Interviewer: This minibinder covers a patch of strands and neighbouring loops on the sulfur carrier protein ThiS.

The target sequence is MIQVTVNNTLQNTKIDSLLEDLIKGLDIDTHGCAIAVDDQIVPRTEWSTFVVKNDMSINIFQAIAGG

The starting binder is SESEELSVEEFLKRFETVRIIFEDENGKELEIEVSLKKKKARPLIEEFAEVLPSLRLLSDGTVRVTGVDFSDEEQRIAFRILKKQFIEIVEQ

Here is the predicted structure of the unmutated complex.
């Protein structure tokens, strides 16, 4: 198991987990989201190949619902 | 008026070099010029346009990141990362 931070909350995940798998496990609606790892945006086309590492800091930004 | 807002798709098709204007929480503006041929430039625009309502793409080739709500933590962090990454692109 490795440990990461998602929006300042500690999460445990398997070694060699993909970013896509981590996000699915968190039950987060990813429609219209942007994700940054260690202050670097990870384009959504790369989520399925991006390997999560121990101690990474992950920020998930969600679209604001229109008024 | 002078410039109209474009969709991400229209903007990225039309321009190869863009001006980006960042207005911080104190009203201080930073202007940089960025080539969209740099690998990370287009993904930054594509991803952050989804989540940062203050990011506007204009028909004169300007990206304006002004009027960010810095009291909103998510917008504040998005602004910081976007600005940092574009500066890194220019400094390469």
């Amino acid at each position: 198991m490795i440990q990461v931070t998602v929006n300042n909350t500690l999460q445990n995940t398997k070694i060699d987990s993909l970013l896509e798998d981590l996000i699915k496990g968190l039950d987060i609606d990813t429609h219209g989201c942007a994700i940054a790892v260690d202050d670097q945006i990870v384009p959504r086309t790369e989520w399925s190949t991006f390997v999560v590492k121990n101690d990474m800091s992950i920020n998930i930004f969600q679209a604001i619902a229109g008024g | 008026s002078e410039s109209e807002e474009l969709s991400v798709e229209e903007f990225l098709k039309r321009f190869e070099t863009v001006r980006i204007i960042f207005e911080d929480e104190n009203g201080k503006e930073l202007e940089i010029e960025v080539s969209l041929k740099k690998k990370k430039a287009r993904p930054l625009i594509e991803e952050f346009a989804e989540v940062l309502p203050s990011l506007r793409l204009l028909s004169d080739g300007t990206v304006r990141v002004t009027g960010v709500d810095f009291s909103d933590e998510e917008q504040r962090i998005a602004f910081r990362i976007l600005k940092k990454q574009f500066i890194e692109i220019v400094e390469q």

How do they meet?

Designer: The binder's second and third helices cover the target's hydrophobic A34, I41 and F61, with polar links to target D39, Q40 and R44. All structures and binding effects here are computed; none of these binders has been made or measured.

Interviewer: What does I77T do, in the third helix?

Designer: Predicted affinity rises, so it enters the running best. Threonine rests against target F61 as isoleucine does, while binder Q75 now reaches target I64 and binder I81 reaches target A36. The smaller side chain may let the helix settle closer.

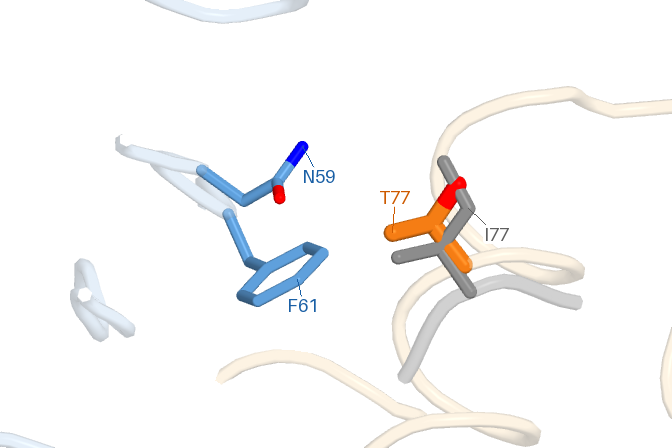
I77T beside target N59 and F61, with the old side chain gray, the new one orange and target residues blue. These views use one predicted model apiece and draw its polar contacts as dashes; the discussion ignores those that don't recur across predictions.

Interviewer: And P43Y+E74D, in the second and third helices?

Designer: A predicted loss. Tyrosine keeps proline's contact with the target's own P43 and adds target I41, but binder E47 loses its packing against both and its hydrogen bond to the target R44 backbone. Binder position 74 only grazes the target either way. Tyrosine may displace E47, though the mutations aren't separated.

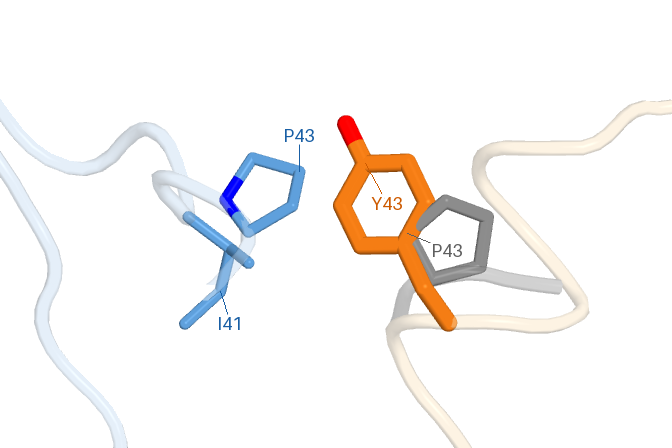
P43Y beside target I41 and P43.

Interviewer: What about E47F+T77Q, again one in each helix?

Designer: The pair is expected to hurt. Phenylalanine lies against target A34, I41 and F61 but gives up the bonds to target R44. Glutamine still touches target F61, while binder F48 loses it. The new ring may compete with its neighbour, but either mutation could be responsible.

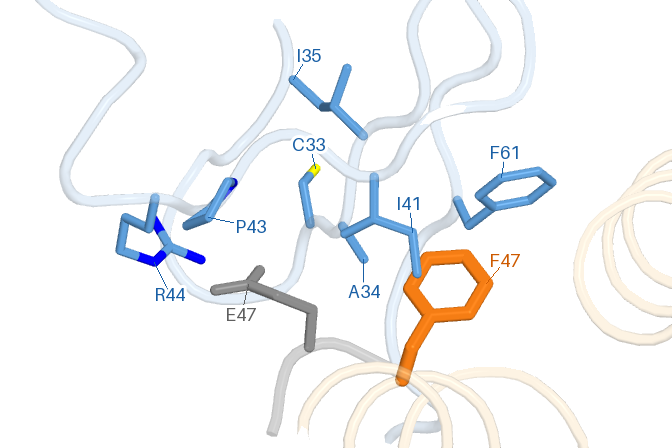
E47F with target residues including A34, I41, R44 and F61.

Interviewer: How does E50K fare, in the second helix?

Designer: The predicted effect is positive, and it joins I77T. Where glutamate only skims the surface, lysine meets target G32, hydrogen-bonds to the target C33 backbone and pairs backbones with target I64. That apparently outweighs the loss of binder E47's bonds to target R44.

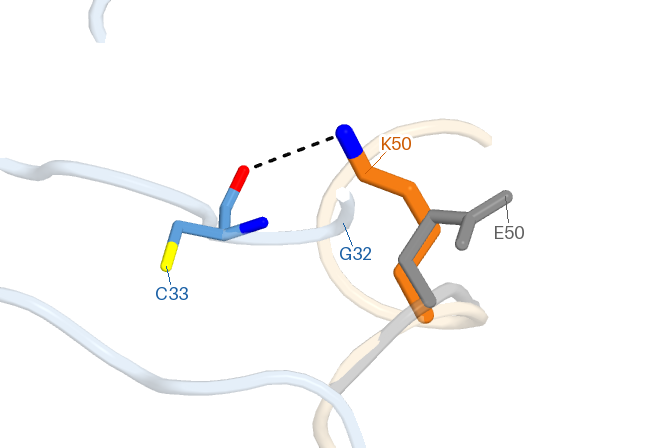
E50K beside target G32 and C33.

Interviewer: And E88N, late in the third helix?

Designer: Predicted affinity falls sharply. The hydrogen bond to target Q40 disappears, and binder Q85 loses hold of target I41. Asparagine is probably too short to reach.

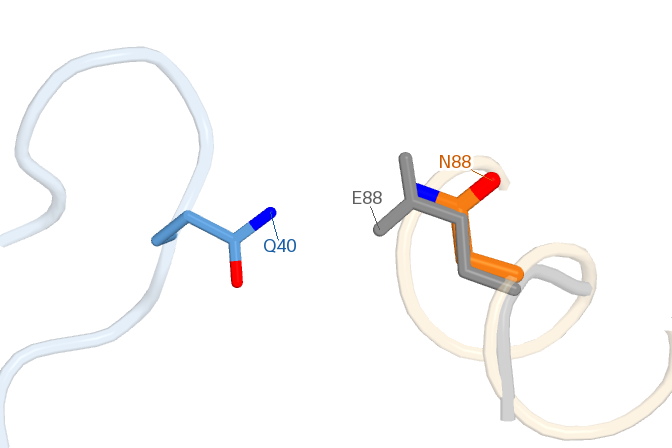
E88N beside target Q40.

Interviewer: What happens with V51F, in the second helix?

Designer: A large predicted loss. Valine nestles among target C33, A34, F61 and Q62. With phenylalanine the binder cannot be placed reliably, so crowding by the ring is only an inference.

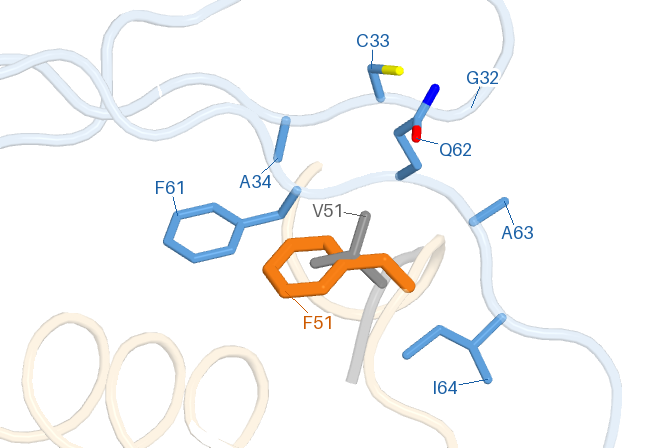
V51F with target residues including C33, A34, F61 and Q62.

Interviewer: And T77A?

Designer: It is expected to hurt badly. In the running best, threonine touches target N59 and F61; alanine keeps only F61. It seems too small to cover both.

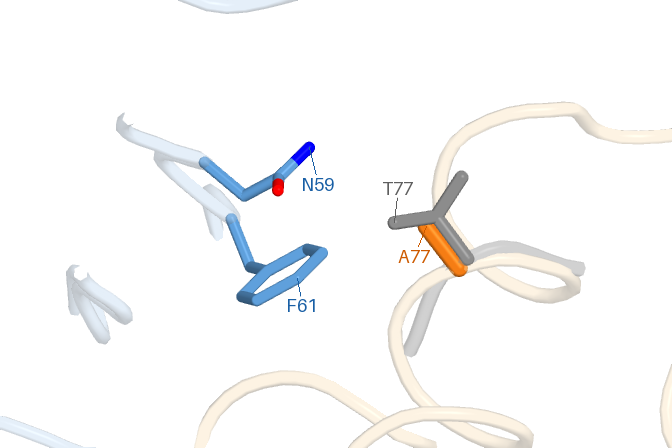
T77A beside target N59 and F61.

Interviewer: What does the round with E88K show?

Designer: The predicted effect is negative. Lysine merely brushes target Q40, without glutamate's hydrogen bond, and binder Q85 again loses target I41. Taken with asparagine, this suggests the position needs both reach and a hydrogen-bond acceptor.

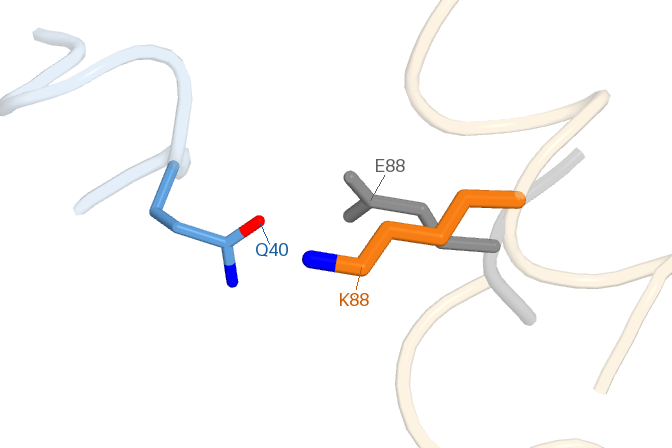
E88K beside target Q40.

Interviewer: How about V51I?

Designer: Predicted affinity falls steeply. Isoleucine loses target C33, and binder F48 comes off target F61. Even one extra carbon appears too much here, which fits the phenylalanine result.

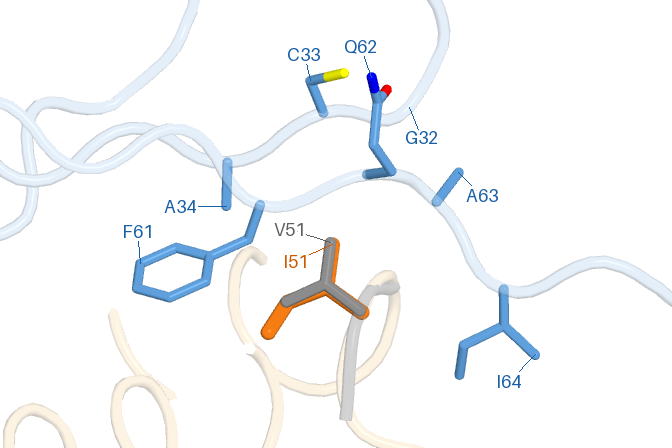
V51I with target residues including C33, A34, F61 and Q62.

Interviewer: And E47W+K50D?

Designer: Together they bring a large predicted loss. Tryptophan touches target I41 and P43 just as glutamate does. Aspartate keeps the backbone bond to target I64 but loses target G32 and C33, and binder V51 slips off target C33 and A34. Removing lysine plausibly matters, though tryptophan's bulk may too.

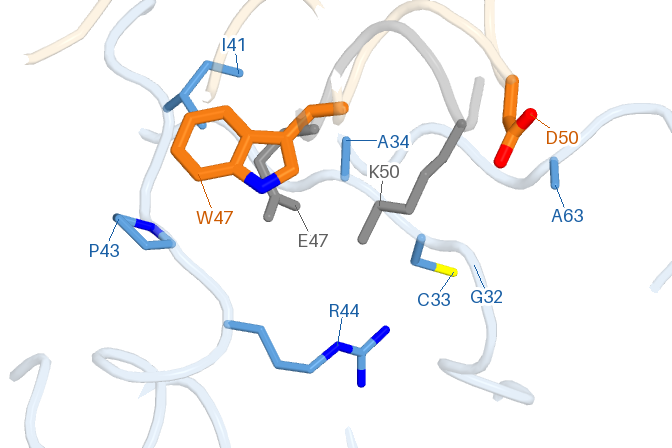
E47W+K50D with target residues including G32, C33, I41 and P43.

Interviewer: What about R80H, in the third helix?

Designer: The predicted effect is strongly negative. Arginine's salt bridge to target D39 goes, and binder K84 stops packing against that aspartate. Histidine, shorter and mostly uncharged, finds no stable contact.

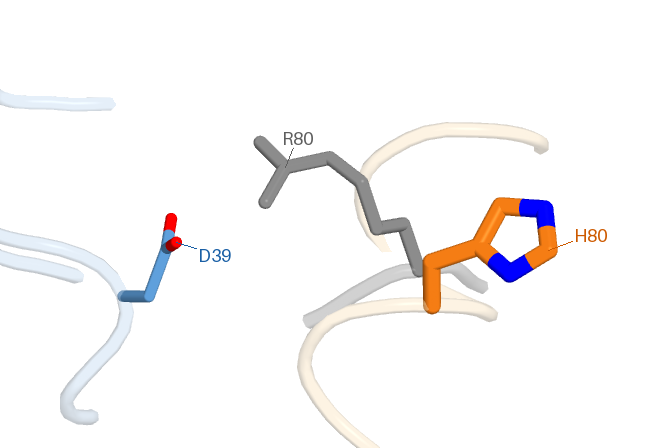
R80H beside target D39.

Interviewer: And Q85L, further along that helix?

Designer: It is expected to hurt greatly. Leucine still lies against target D39 and Q40, but its nonpolar side chain cannot make glutamine's hydrogen bonds to target Q40 and the I41 backbone. Binder E88 also loses its bond to Q40, suggesting these polar contacts support each other.

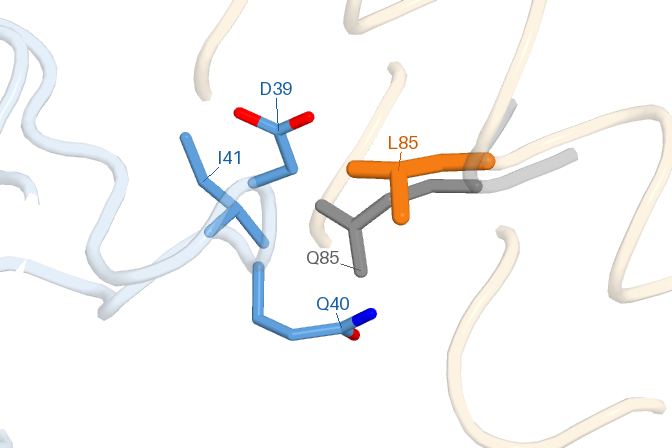
Q85L beside target D39, Q40 and I41.

Interviewer: What comes of E73K+T77M, both in the third helix?

Designer: Predicted affinity falls a long way. Lysine drops glutamate's hydrogen bond to target N8, and methionine keeps target F61 but loses N59. Binder F48 also leaves target F61. The cost can't be assigned to either mutation alone.

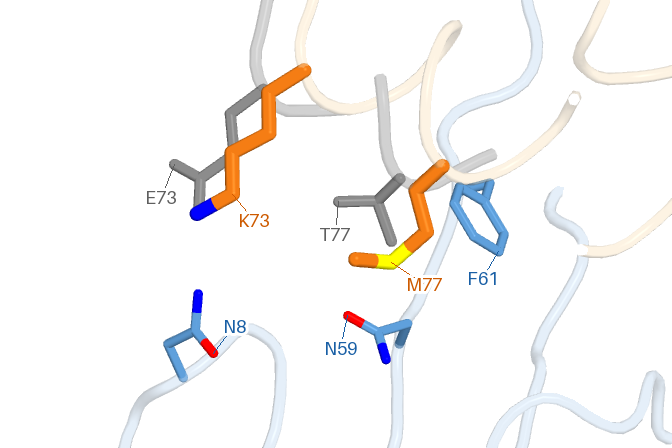
E73K+T77M with target N8, N59 and F61.

Interviewer: And A49I, in the second helix?

Designer: Predicted affinity is essentially unchanged, so alanine stays. Either residue only grazes target I64, leaving the added bulk little to do.

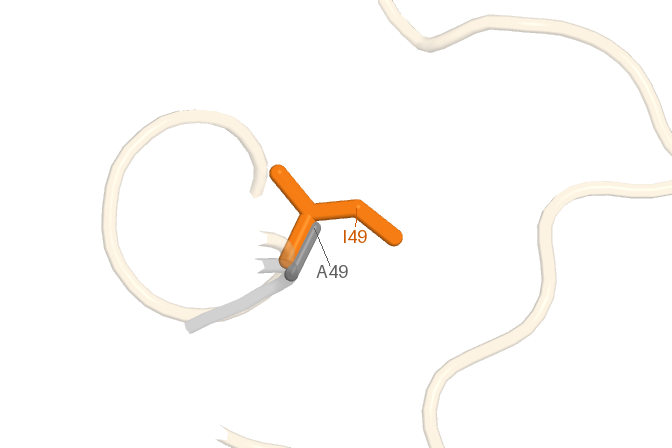
A49I, with no target residue near enough to draw.

Interviewer: How does K50Y compare with the running best?

Designer: It gives a predicted loss. Tyrosine just skims target A63 and I64, forfeiting lysine's packing and hydrogen bonds. Binder E47 regains its bonds to target R44, apparently too little to compensate.

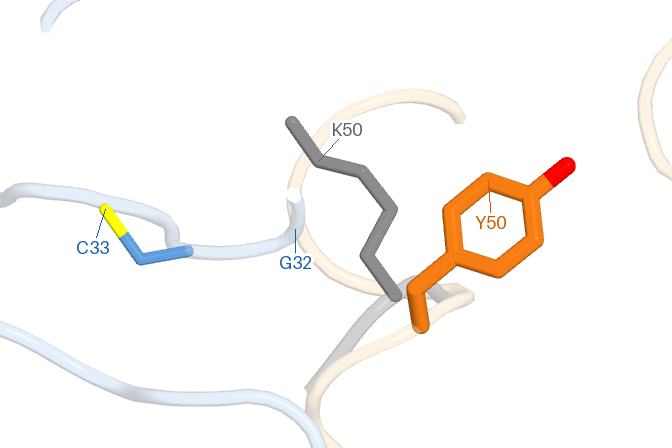
K50Y beside target G32 and C33.

Interviewer: And P43D+E74Q?

Designer: This pair is expected to help, and both are carried forward. Aspartate sits against target P43, which proline by now hardly reaches. It also lies near the like-charged target E46, but binder K39 forms a salt bridge to E46, perhaps offsetting the repulsion. Glutamine preserves glutamate's contacts with target F61 and the Q62 backbone. Binder Q85 trades its hydrogen bond to target Q40 for one to the D39 backbone. Neither mutation can be credited alone.

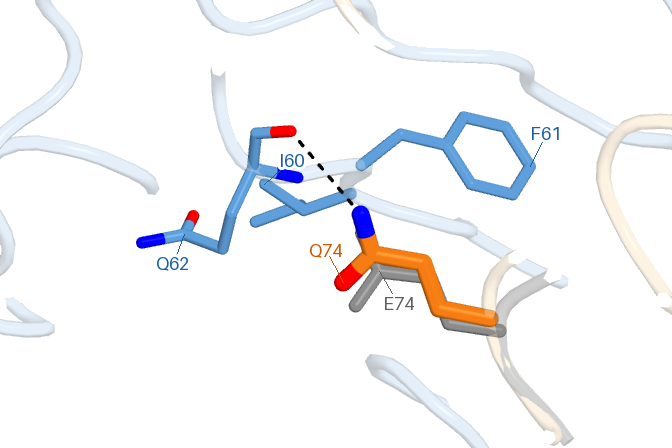
E74Q beside target I60, F61 and Q62.

Interviewer: What does S54A do, in a binder loop?

Designer: The predicted effect is neutral, and serine stays. Neither residue makes lasting contact with the target.

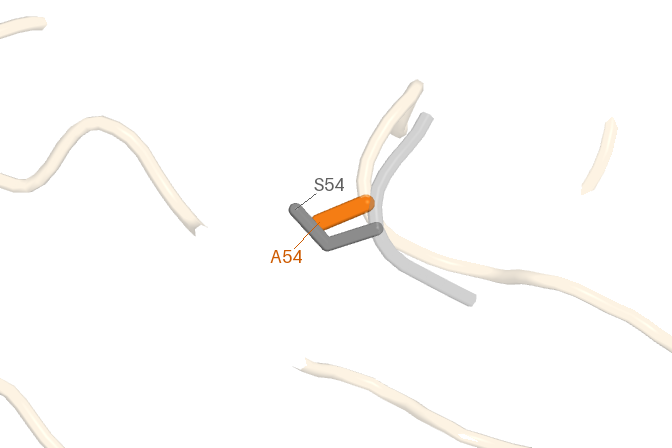
S54A, with no target residue near enough to draw.

Interviewer: And E2P+K13R, in the opening loop and first helix?

Designer: Predicted affinity holds about level, so neither is kept. Both positions lack stable target contacts before and after.

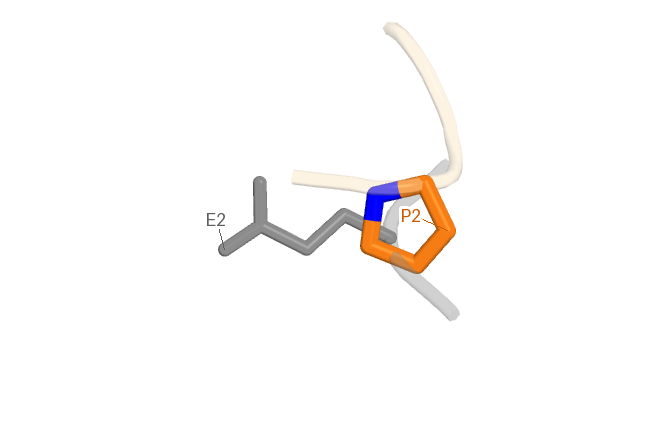
E2P, with no target residue near enough to draw.

Interviewer: Which design is best overall?

Designer: The one carrying P43D+E50K+E74Q+I77T, a large predicted gain over the start, with a confidently modelled interface.

Its sequence is SESEELSVEEFLKRFETVRIIFEDENGKELEIEVSLKKKKARDLIEEFAKVLPSLRLLSDGTVRVTGVDFSDEQQRTAFRILKKQFIEIVEQ

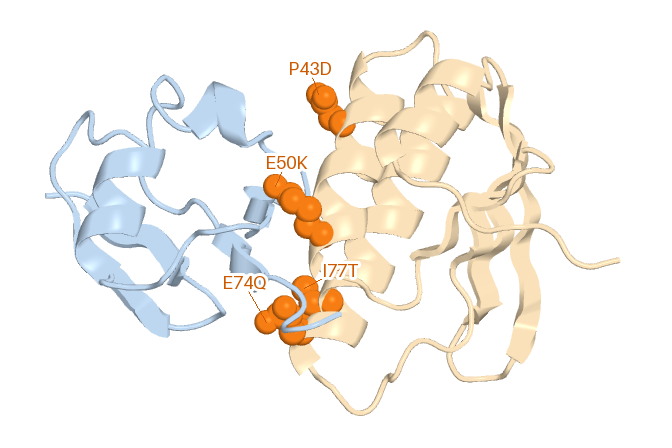
The final complex, with the target pale blue, the binder pale orange and side chains that differ from the start as orange spheres.

Interviewer: So what does ThiS want from a binder?

Designer: The predictions favor a closely fitted hydrophobic centre, with binder L44, F48, V51, A78 and I81 covering the patch around target A34, I41 and F61. Size matters: valine does best at binder position 51, and threonine at 77.

Around that centre, they favor polar side chains with reach: binder K50 for target G32 and the C33 backbone, positive R80 and K84 for target D39, Q85 for the target backbone at D39 and I41, and E88 for target Q40. Binder D43 and Q74 are favored as a pair.

They argue against enlarging binder position 51, shrinking 77 to alanine, or removing the polar bonds at 50, 80, 85 and 88. Aromatics at binder positions 43 and 47 also look unpromising, though they appear only alongside other mutations.